# Substitutions in a minibinder against CbpM

The target is the chaperone modulator CbpM from Alphaproteobacteria: MMRWTAAQIVAEVGSVTHERLTVMVENGWVSPAIGPEGPAFDVLDKARIRLLCQLSDDLELDDETMPVVLSLLDQLYGLRRELKAIGTAIDRQPESVKADIRSAYKAFLDE

The starting design is a 63-residue minibinder: MDREELAYKIVEKLLKHDAEVSKMTSGDSDDDFFDFFEKAFEKVIAEDFMETLREHLVDKEDE

Predicted structure:
Amino acid sequence: MMRWTAAQIVAEVGSVTHERLTVMVENGWVSPAIGPEGPAFDVLDKARIRLLCQLSDDLELDDETMPVVLSLLDQLYGLRRELKAIGTAIDRQPESVKADIRSAYKAFLDE
Amino acid sequence: MDREELAYKIVEKLLKHDAEVSKMTSGDSDDDFFDFFEKAFEKVIAEDFMETLREHLVDKEDE
């Protein structure tokens, strides 16, 4: 997996400055791995930083609203991860089993 | 931008981001069964997040 330094993130995510990135990390809004030369950002960290910039710059969210939005984002990550795990387990089944599960789920939603 | 529109824009950005991140962590998002769950999941989550944001934004704007 590719990793970026803070300087590389600032260069690639043109809407973030090193100062803003430092604040994001200090606030816990992004949590990169810690490498021998400081924070090491992966592709998921980079995407999260882009989102933070979009929320701030495009929508001008204030300091009171940003934590609410990030709480929702963290909930979404957790729920998506569980859905992915369930889907992966079902995907390993024969097509006849997957078809039965799909039919049962549709019947439940129609109740 | 009014509160409803702002809440919608926030949710839109969150869901778009989540879809992109989901593809980075999986190589088989093309399964119809998985896609079926994902769409229902997104609808339920969007409605819940809109309600949370509406409540927060009303409190800030109507003080």
């Amino acid at each position: 997996m590719m990793r970026w330094t803070a300087a590389q993130i600032v260069a690639e995510v043109g809407s973030v400055t090193h100062e803003r990135l430092t604040v994001m990390v200090e606030n816990g809004w992004v949590s990169p791995a810690i490498g021998p030369e400081g924070p090491a950002f992966d592709v998921l960290d980079k995407a999260r930083i882009r989102l933070l910039c979009q929320l701030s710059d495009d929508l001008e969210l204030d300091d009171e609203t940003m934590p609410v939005v990030l709480s929702l984002l963290d909930q979404l990550y957790g729920l998506r991860r569980e859905l992915k795990a369930i889907g992966t387990a079902i995907d390993r089944q024969p097509e006849s089993v997957k078809a039965d599960i799909r039919s049962a789920y549709k019947a439940f939603l129609d109740e | 931008m009014d509160r409803e529109e702002l809440a919608y824009k926030i949710v839109e950005k969150l869901l778009k981001h989540d879809a992109e991140v989901s593809k980075m962590t999986s190589g088989d998002s093309d399964d119809d069964f998985f896609d079926f769950f994902e769409k229902a999941f997104e609808k339920v989550i969007a409605e819940d997040f809109m309600e949370t944001l509406r409540e927060h934004l009303v409190d800030k704007e109507d003080e």

The site is mostly helical. The binder's first helix lies along target residues including Leu44, Leu59, Val69 and Tyr77, while its second runs from target Ile90 and Tyr105 past Leu83, Arg80 and Leu72 to Thr65. All structures and binding effects here are computed, and none comes from experiment. The starting design is the first running best, and substitutions carry forward only when a trial improves on the running best.

1. What does Phe37Tyr + Leu53Tyr + Leu57Ser do in the second helix? Predicted binding is greatly reduced. Tyr37 keeps its contacts with target Leu83 and Tyr105, but Tyr53 leaves target Leu72, Ser57 makes no lasting contact, and binder His56 loses its hydrogen bond to target Thr65. Looser packing near the helix's end may be responsible, though no substitution is isolated.

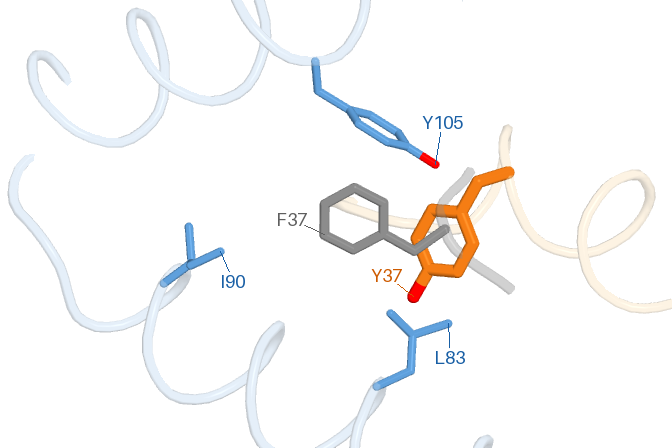
Phe37Tyr near target Leu83, Ile90 and Tyr105, with the old side chain gray, the new one orange and target residues blue. Throughout, dashed lines are the polar contacts of just the one model drawn; the discussion ignores those that don't recur across predictions.

2. How does Lys9Asn + Ile10Val + Lys13Arg fare in the first helix? Predicted binding is essentially unchanged. Asn9 still meets target Leu59, and Val10 still meets Leu61 and Val69. Arg13 gives up target Gln54 and Leu55 but retains the salt bridge to Asp58, so much of the original chemistry survives.

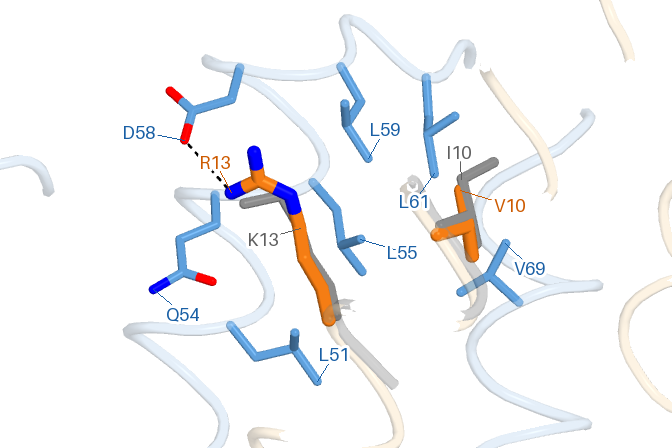
Lys13Arg and Ile10Val with target Leu51, Gln54, Leu55, Asp58, Leu59, Leu61 and Val69.

3. What follows from Phe49Leu in the second helix? Predicted affinity is lower. The phenylalanine spans target Leu72 and Leu76, whereas leucine reaches only Leu72. Despite new contacts elsewhere, the smaller side chain probably covers this hydrophobic patch less well.

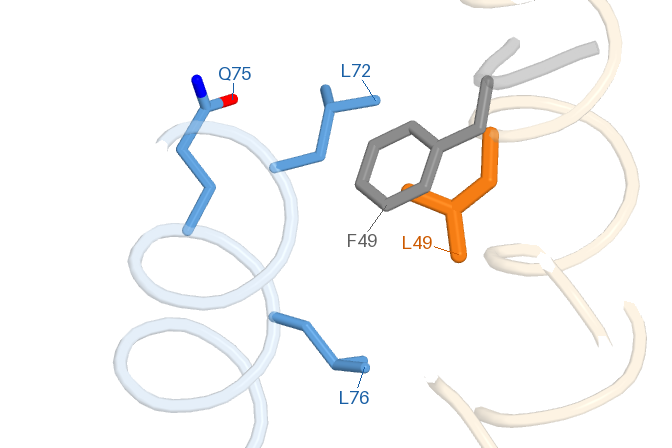
Phe49Leu beside target Leu72, Gln75 and Leu76.

4. How does Ile10Leu + Lys13Met + Phe37Ile compare with the running best? Predicted affinity is about the same. Leu10 keeps its hydrophobic partners and adds target Leu59. Met13 loses the salt bridge to target Asp58 but gains Leu51, while Ile37 holds target Leu83 and loses Tyr105. These gains and losses may offset each other.

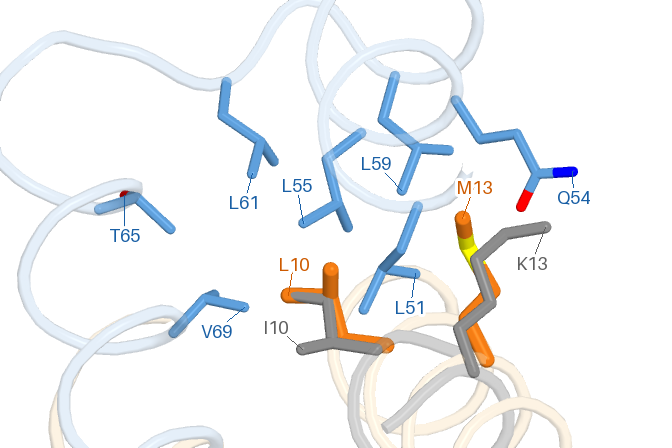
Lys13Met and Ile10Leu among target Leu51, Gln54, Leu55, Leu59, Leu61 and Val69.

5. What is the effect of Leu14Gln in the first helix? It is predicted to impair binding severely. Leu14 rests against target Val69 and Leu73, and with glutamine the binder cannot be placed reliably. A likely cause is the cost of burying a polar amide among hydrocarbon side chains.

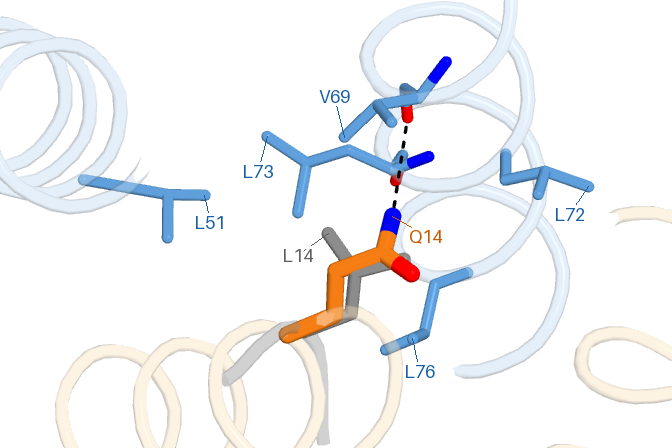
Leu14Gln with target Leu51, Val69, Leu72, Leu73 and Leu76.

6. What happens with Glu38Asp in the second helix? Predicted binding is about unchanged. The shorter acid still forms a salt bridge with target Arg80, although its packing there and the neighboring bridge from binder Glu42 disappear. Keeping the charge appears sufficient here.

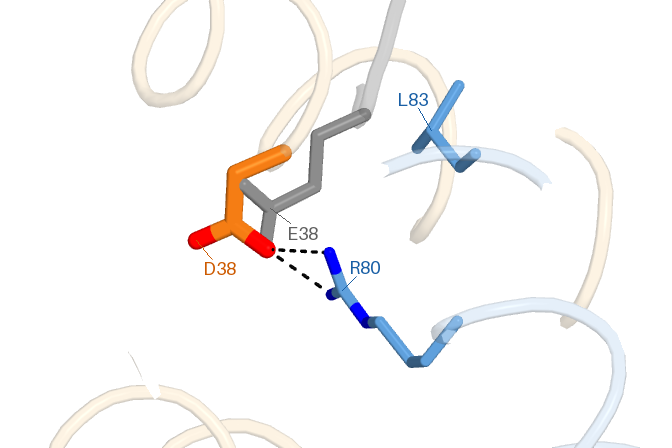
Glu38Asp near target Arg80 and Leu83.

7. How does the design respond to Lys13Asp + Val21Lys + Phe49Tyr? Predicted affinity is far lower, and the binding arrangement becomes uncertain. Judging from the old contacts, Asp13 could repel target Asp58, Lys21 would bring charge to target Leu44, and Tyr49 would add a hydroxyl near target Leu72 and Leu76. Any of these could contribute.

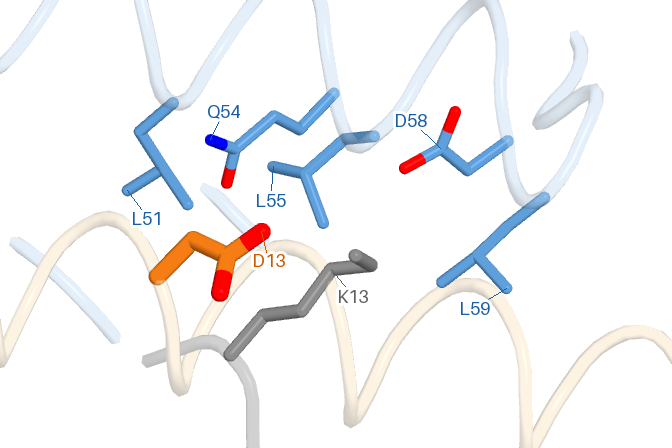
Lys13Asp, laid onto the earlier design's pose, with target Leu51, Gln54, Leu55, Asp58 and Leu59.

8. What does Phe34Arg + Phe41Glu + Phe49Leu do along the second helix? Predicted binding is reduced. Arg34 loses target Leu83 and only grazes Lys84. Glu41 abandons the ring's contacts with target Leu76, Leu79, Arg80 and Leu83, and Leu49 again misses Leu76. Since Phe49Leu is unfavorable alone, the cost of the other substitutions is unclear.

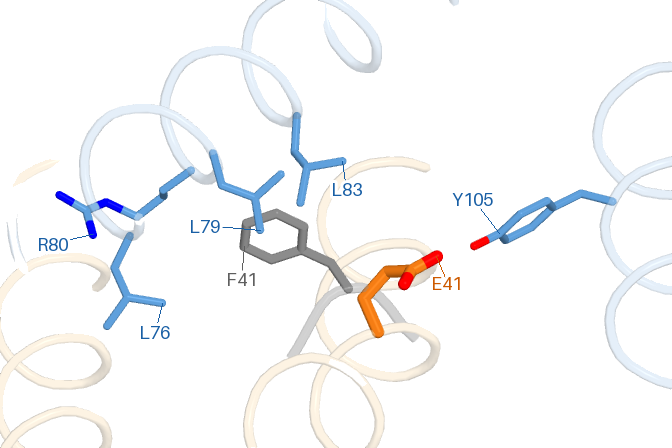
Phe41Glu with target Leu76, Leu79, Arg80, Leu83 and Tyr105.

9. Where does Asp28Glu + Phe34Asn + Phe36Tyr leave the design? Predicted affinity stays roughly level. Glu28, in the loop, brushes target Lys84, and Tyr36 preserves the ring's contacts with target Tyr105 and Lys106. Asn34 leaves target Leu83 and Lys84, suggesting that Phe34 is dispensable in this combination.

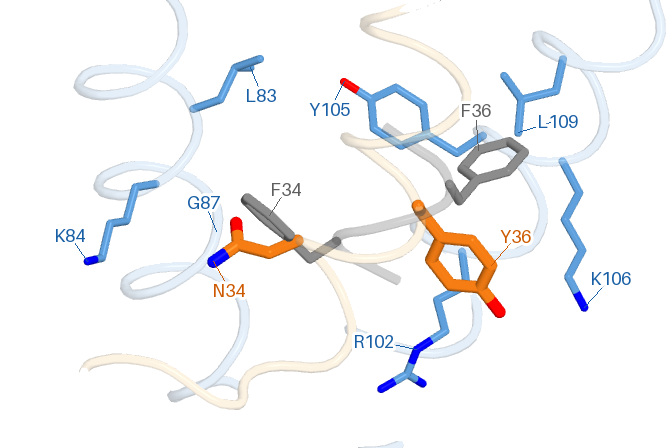
Phe36Tyr and Phe34Asn near target Leu83, Lys84, Gly87, Tyr105 and Lys106.

10. What comes of Leu14Lys? Predicted binding is sharply reduced. No dependable complex emerges once lysine replaces the leucine facing target Val69 and Leu73. Together with the glutamine result, this suggests that the position needs a nonpolar side chain.

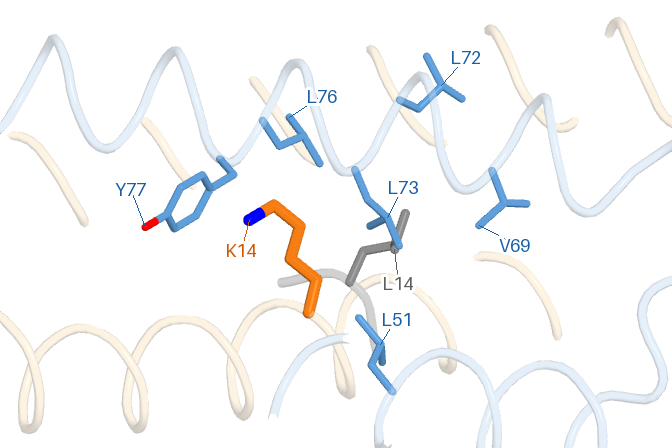
Leu14Lys with target Leu51, Val69, Leu72, Leu73, Leu76 and Tyr77.

11. How does Lys9Asn behave alone? Predicted binding is effectively unchanged. Either side chain lies against target Leu59, so the lysine's charge and length seem to matter little.

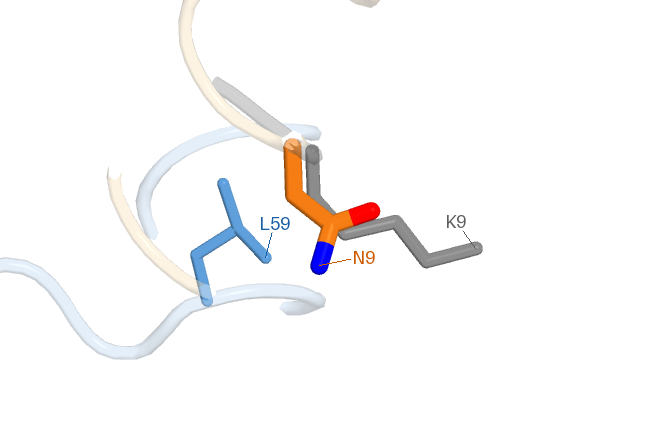
Lys9Asn beside target Leu59.

12. What results from Asp31Leu + Phe34Val + Phe41Leu? Predicted affinity is similar to that of the running best. In the loop, Leu31 replaces a like-charge encounter with target Asp91 by a packing contact. Val34 falls out of contact, while Leu41 keeps target Leu79, Arg80 and Leu83 but loses Leu76. Relief of repulsion may balance the lost packing.

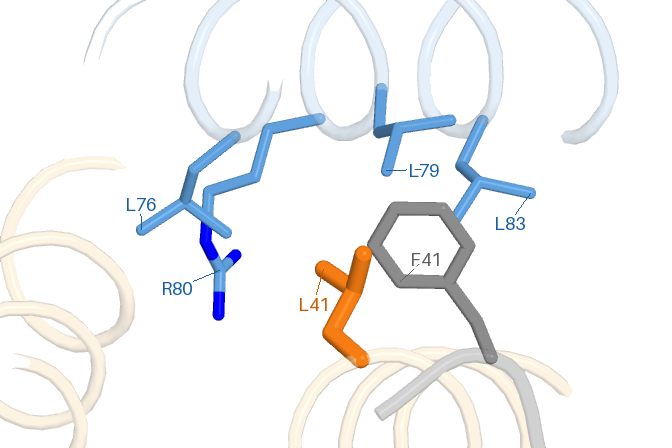
Phe41Leu with target Leu76, Leu79, Arg80 and Leu83.

13. What does Ile10Arg do? It is predicted to impair binding greatly. Isoleucine sits against target Leu61 and Val69, and the arginine variant has no trustworthy placement. Valine and leucine are tolerated in earlier combinations, so this patch probably accepts varied aliphatic shapes but resists a long, charged group.

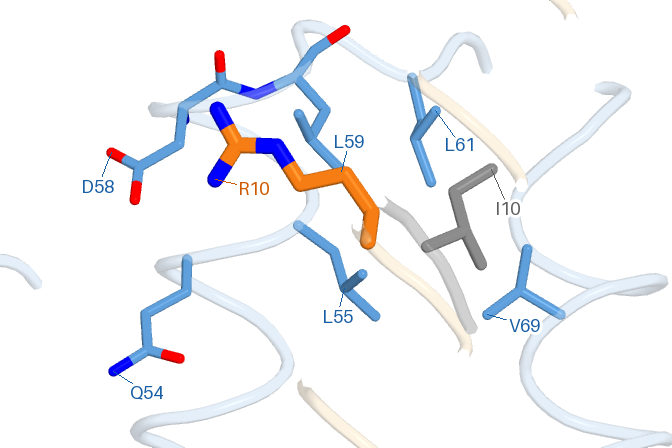
Ile10Arg, laid onto the earlier design's pose, with target Leu55, Asp58, Leu59, Leu61 and Val69.

14. How does Phe34Tyr fare? Predicted binding is improved, and this variant becomes the running best. The ring stays against target Leu83 and Lys84 and now also contacts Arg80, forming a hydrogen bond to it. Binder Leu15 gains target Leu76 as well. The hydroxyl plausibly adds a polar anchor while preserving packing that arginine, asparagine and valine give up.

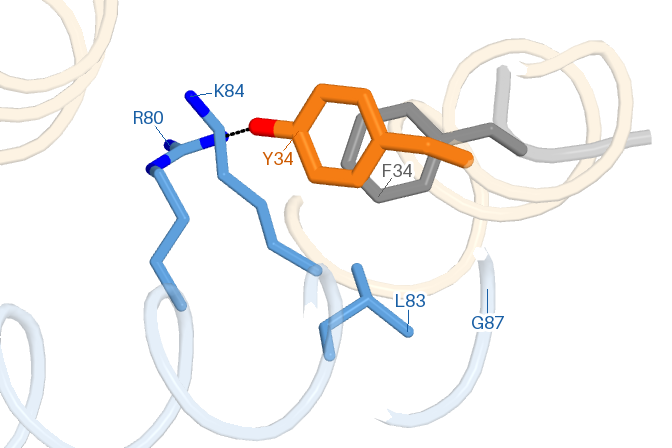
Phe34Tyr with target Arg80, Leu83, Lys84 and Gly87.

15. What happens when Met24Ile + Thr25Lys + Phe33Met is added? Predicted affinity is higher, and these substitutions join Tyr34 in the running best. At the first helix's end, Ile24 settles against target Val43 and Leu44, where methionine only skims Val43, and Lys25 keeps Leu44. Met33 retains the ring's partners, including target Ile90 and Ile101, and adds packing and a backbone hydrogen bond with Asp91. Binder Asp32 also gains a backbone hydrogen bond there. Either region could supply the benefit.

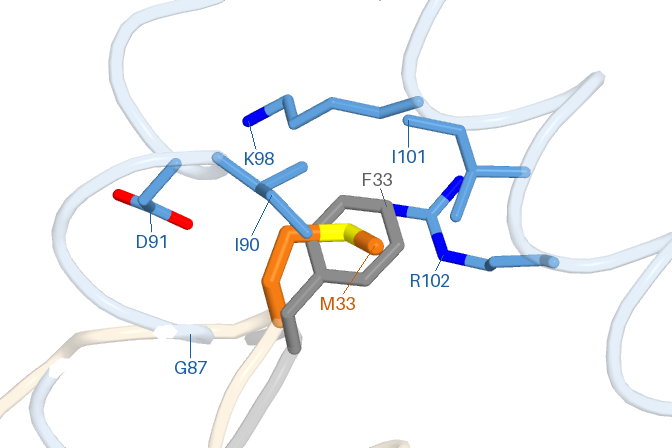
Phe33Met among target Gly87, Ile90, Asp91, Lys98, Ile101 and Arg102.

16. How does Asp18Glu + Ser29Glu + Met33Gln compare? Predicted binding is reduced. Glu18 keeps the first helix's salt bridge to target Arg80, and Glu29 loses a marginal contact with target Lys84. Gln33 withdraws from target Ile90, Lys98 and Ile101 and loses the backbone bond to Asp91, while binder Asp31 loses its hydrogen bonding to target Thr88. The polar residue at 33 is the likeliest cause, though it is not tested alone.

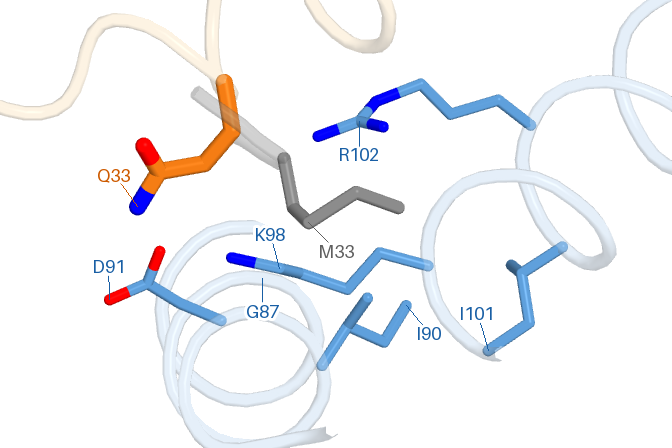
Met33Gln among target Gly87, Ile90, Asp91, Lys98, Ile101 and Arg102.

17. What is the effect of Ser29Gly in the loop? Predicted binding is about unchanged. Serine makes only glancing contact with target Lys84, and losing it appears to cost little.

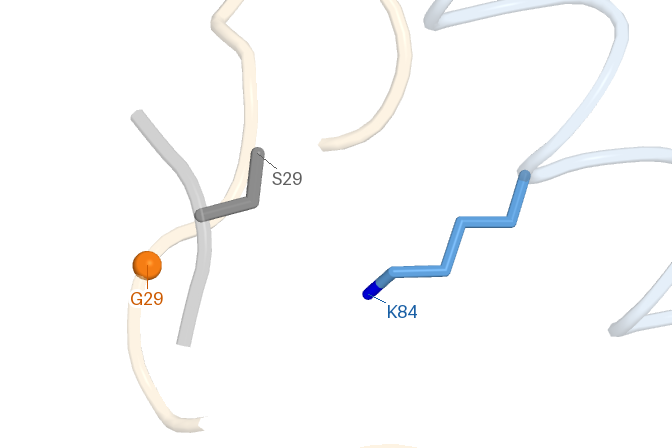
Ser29Gly near target Lys84.

The best design overall comes from trial 15 and carries Met24Ile + Thr25Lys + Phe33Met + Phe34Tyr. Its interface is modelled with confidence, and its predicted binding is greatly improved over the start.

Its sequence is: MDREELAYKIVEKLLKHDAEVSKIKSGDSDDDMYDFFEKAFEKVIAEDFMETLREHLVDKEDE

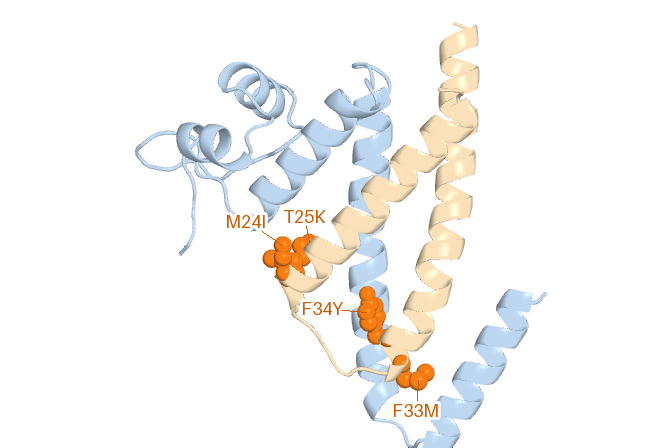
The final complex, with the target pale blue, the binder pale orange and the side chains of Ile24, Lys25, Met33 and Tyr34 as orange spheres.

Against CbpM, the predictions favor a hydrophobic face with polar partners at its edges. On the binder, that means aliphatic side chains at 10 and 14 against target Leu61, Val69 and Leu73, and phenylalanine at 49 across target Leu72 and Leu76. Tyrosine is favored at 34, where it joins binder Asp18, Glu38 and Glu42 around target Arg80. Ile24, Lys25 and Met33 are favored as a set. Binder positions 37 and 41 cover target Leu83 and accept smaller hydrophobic residues in the combinations tried, while positions 9 and 29 tolerate the substitutions made there.

The predictions argue against polar or charged residues at 14, arginine at 10 and shrinking 49 to leucine. With less certainty, because the evidence comes from combined substitutions, they also disfavor an acid at 13 facing target Asp58, glutamine at 33 and disturbing the leucines at 53 and 57.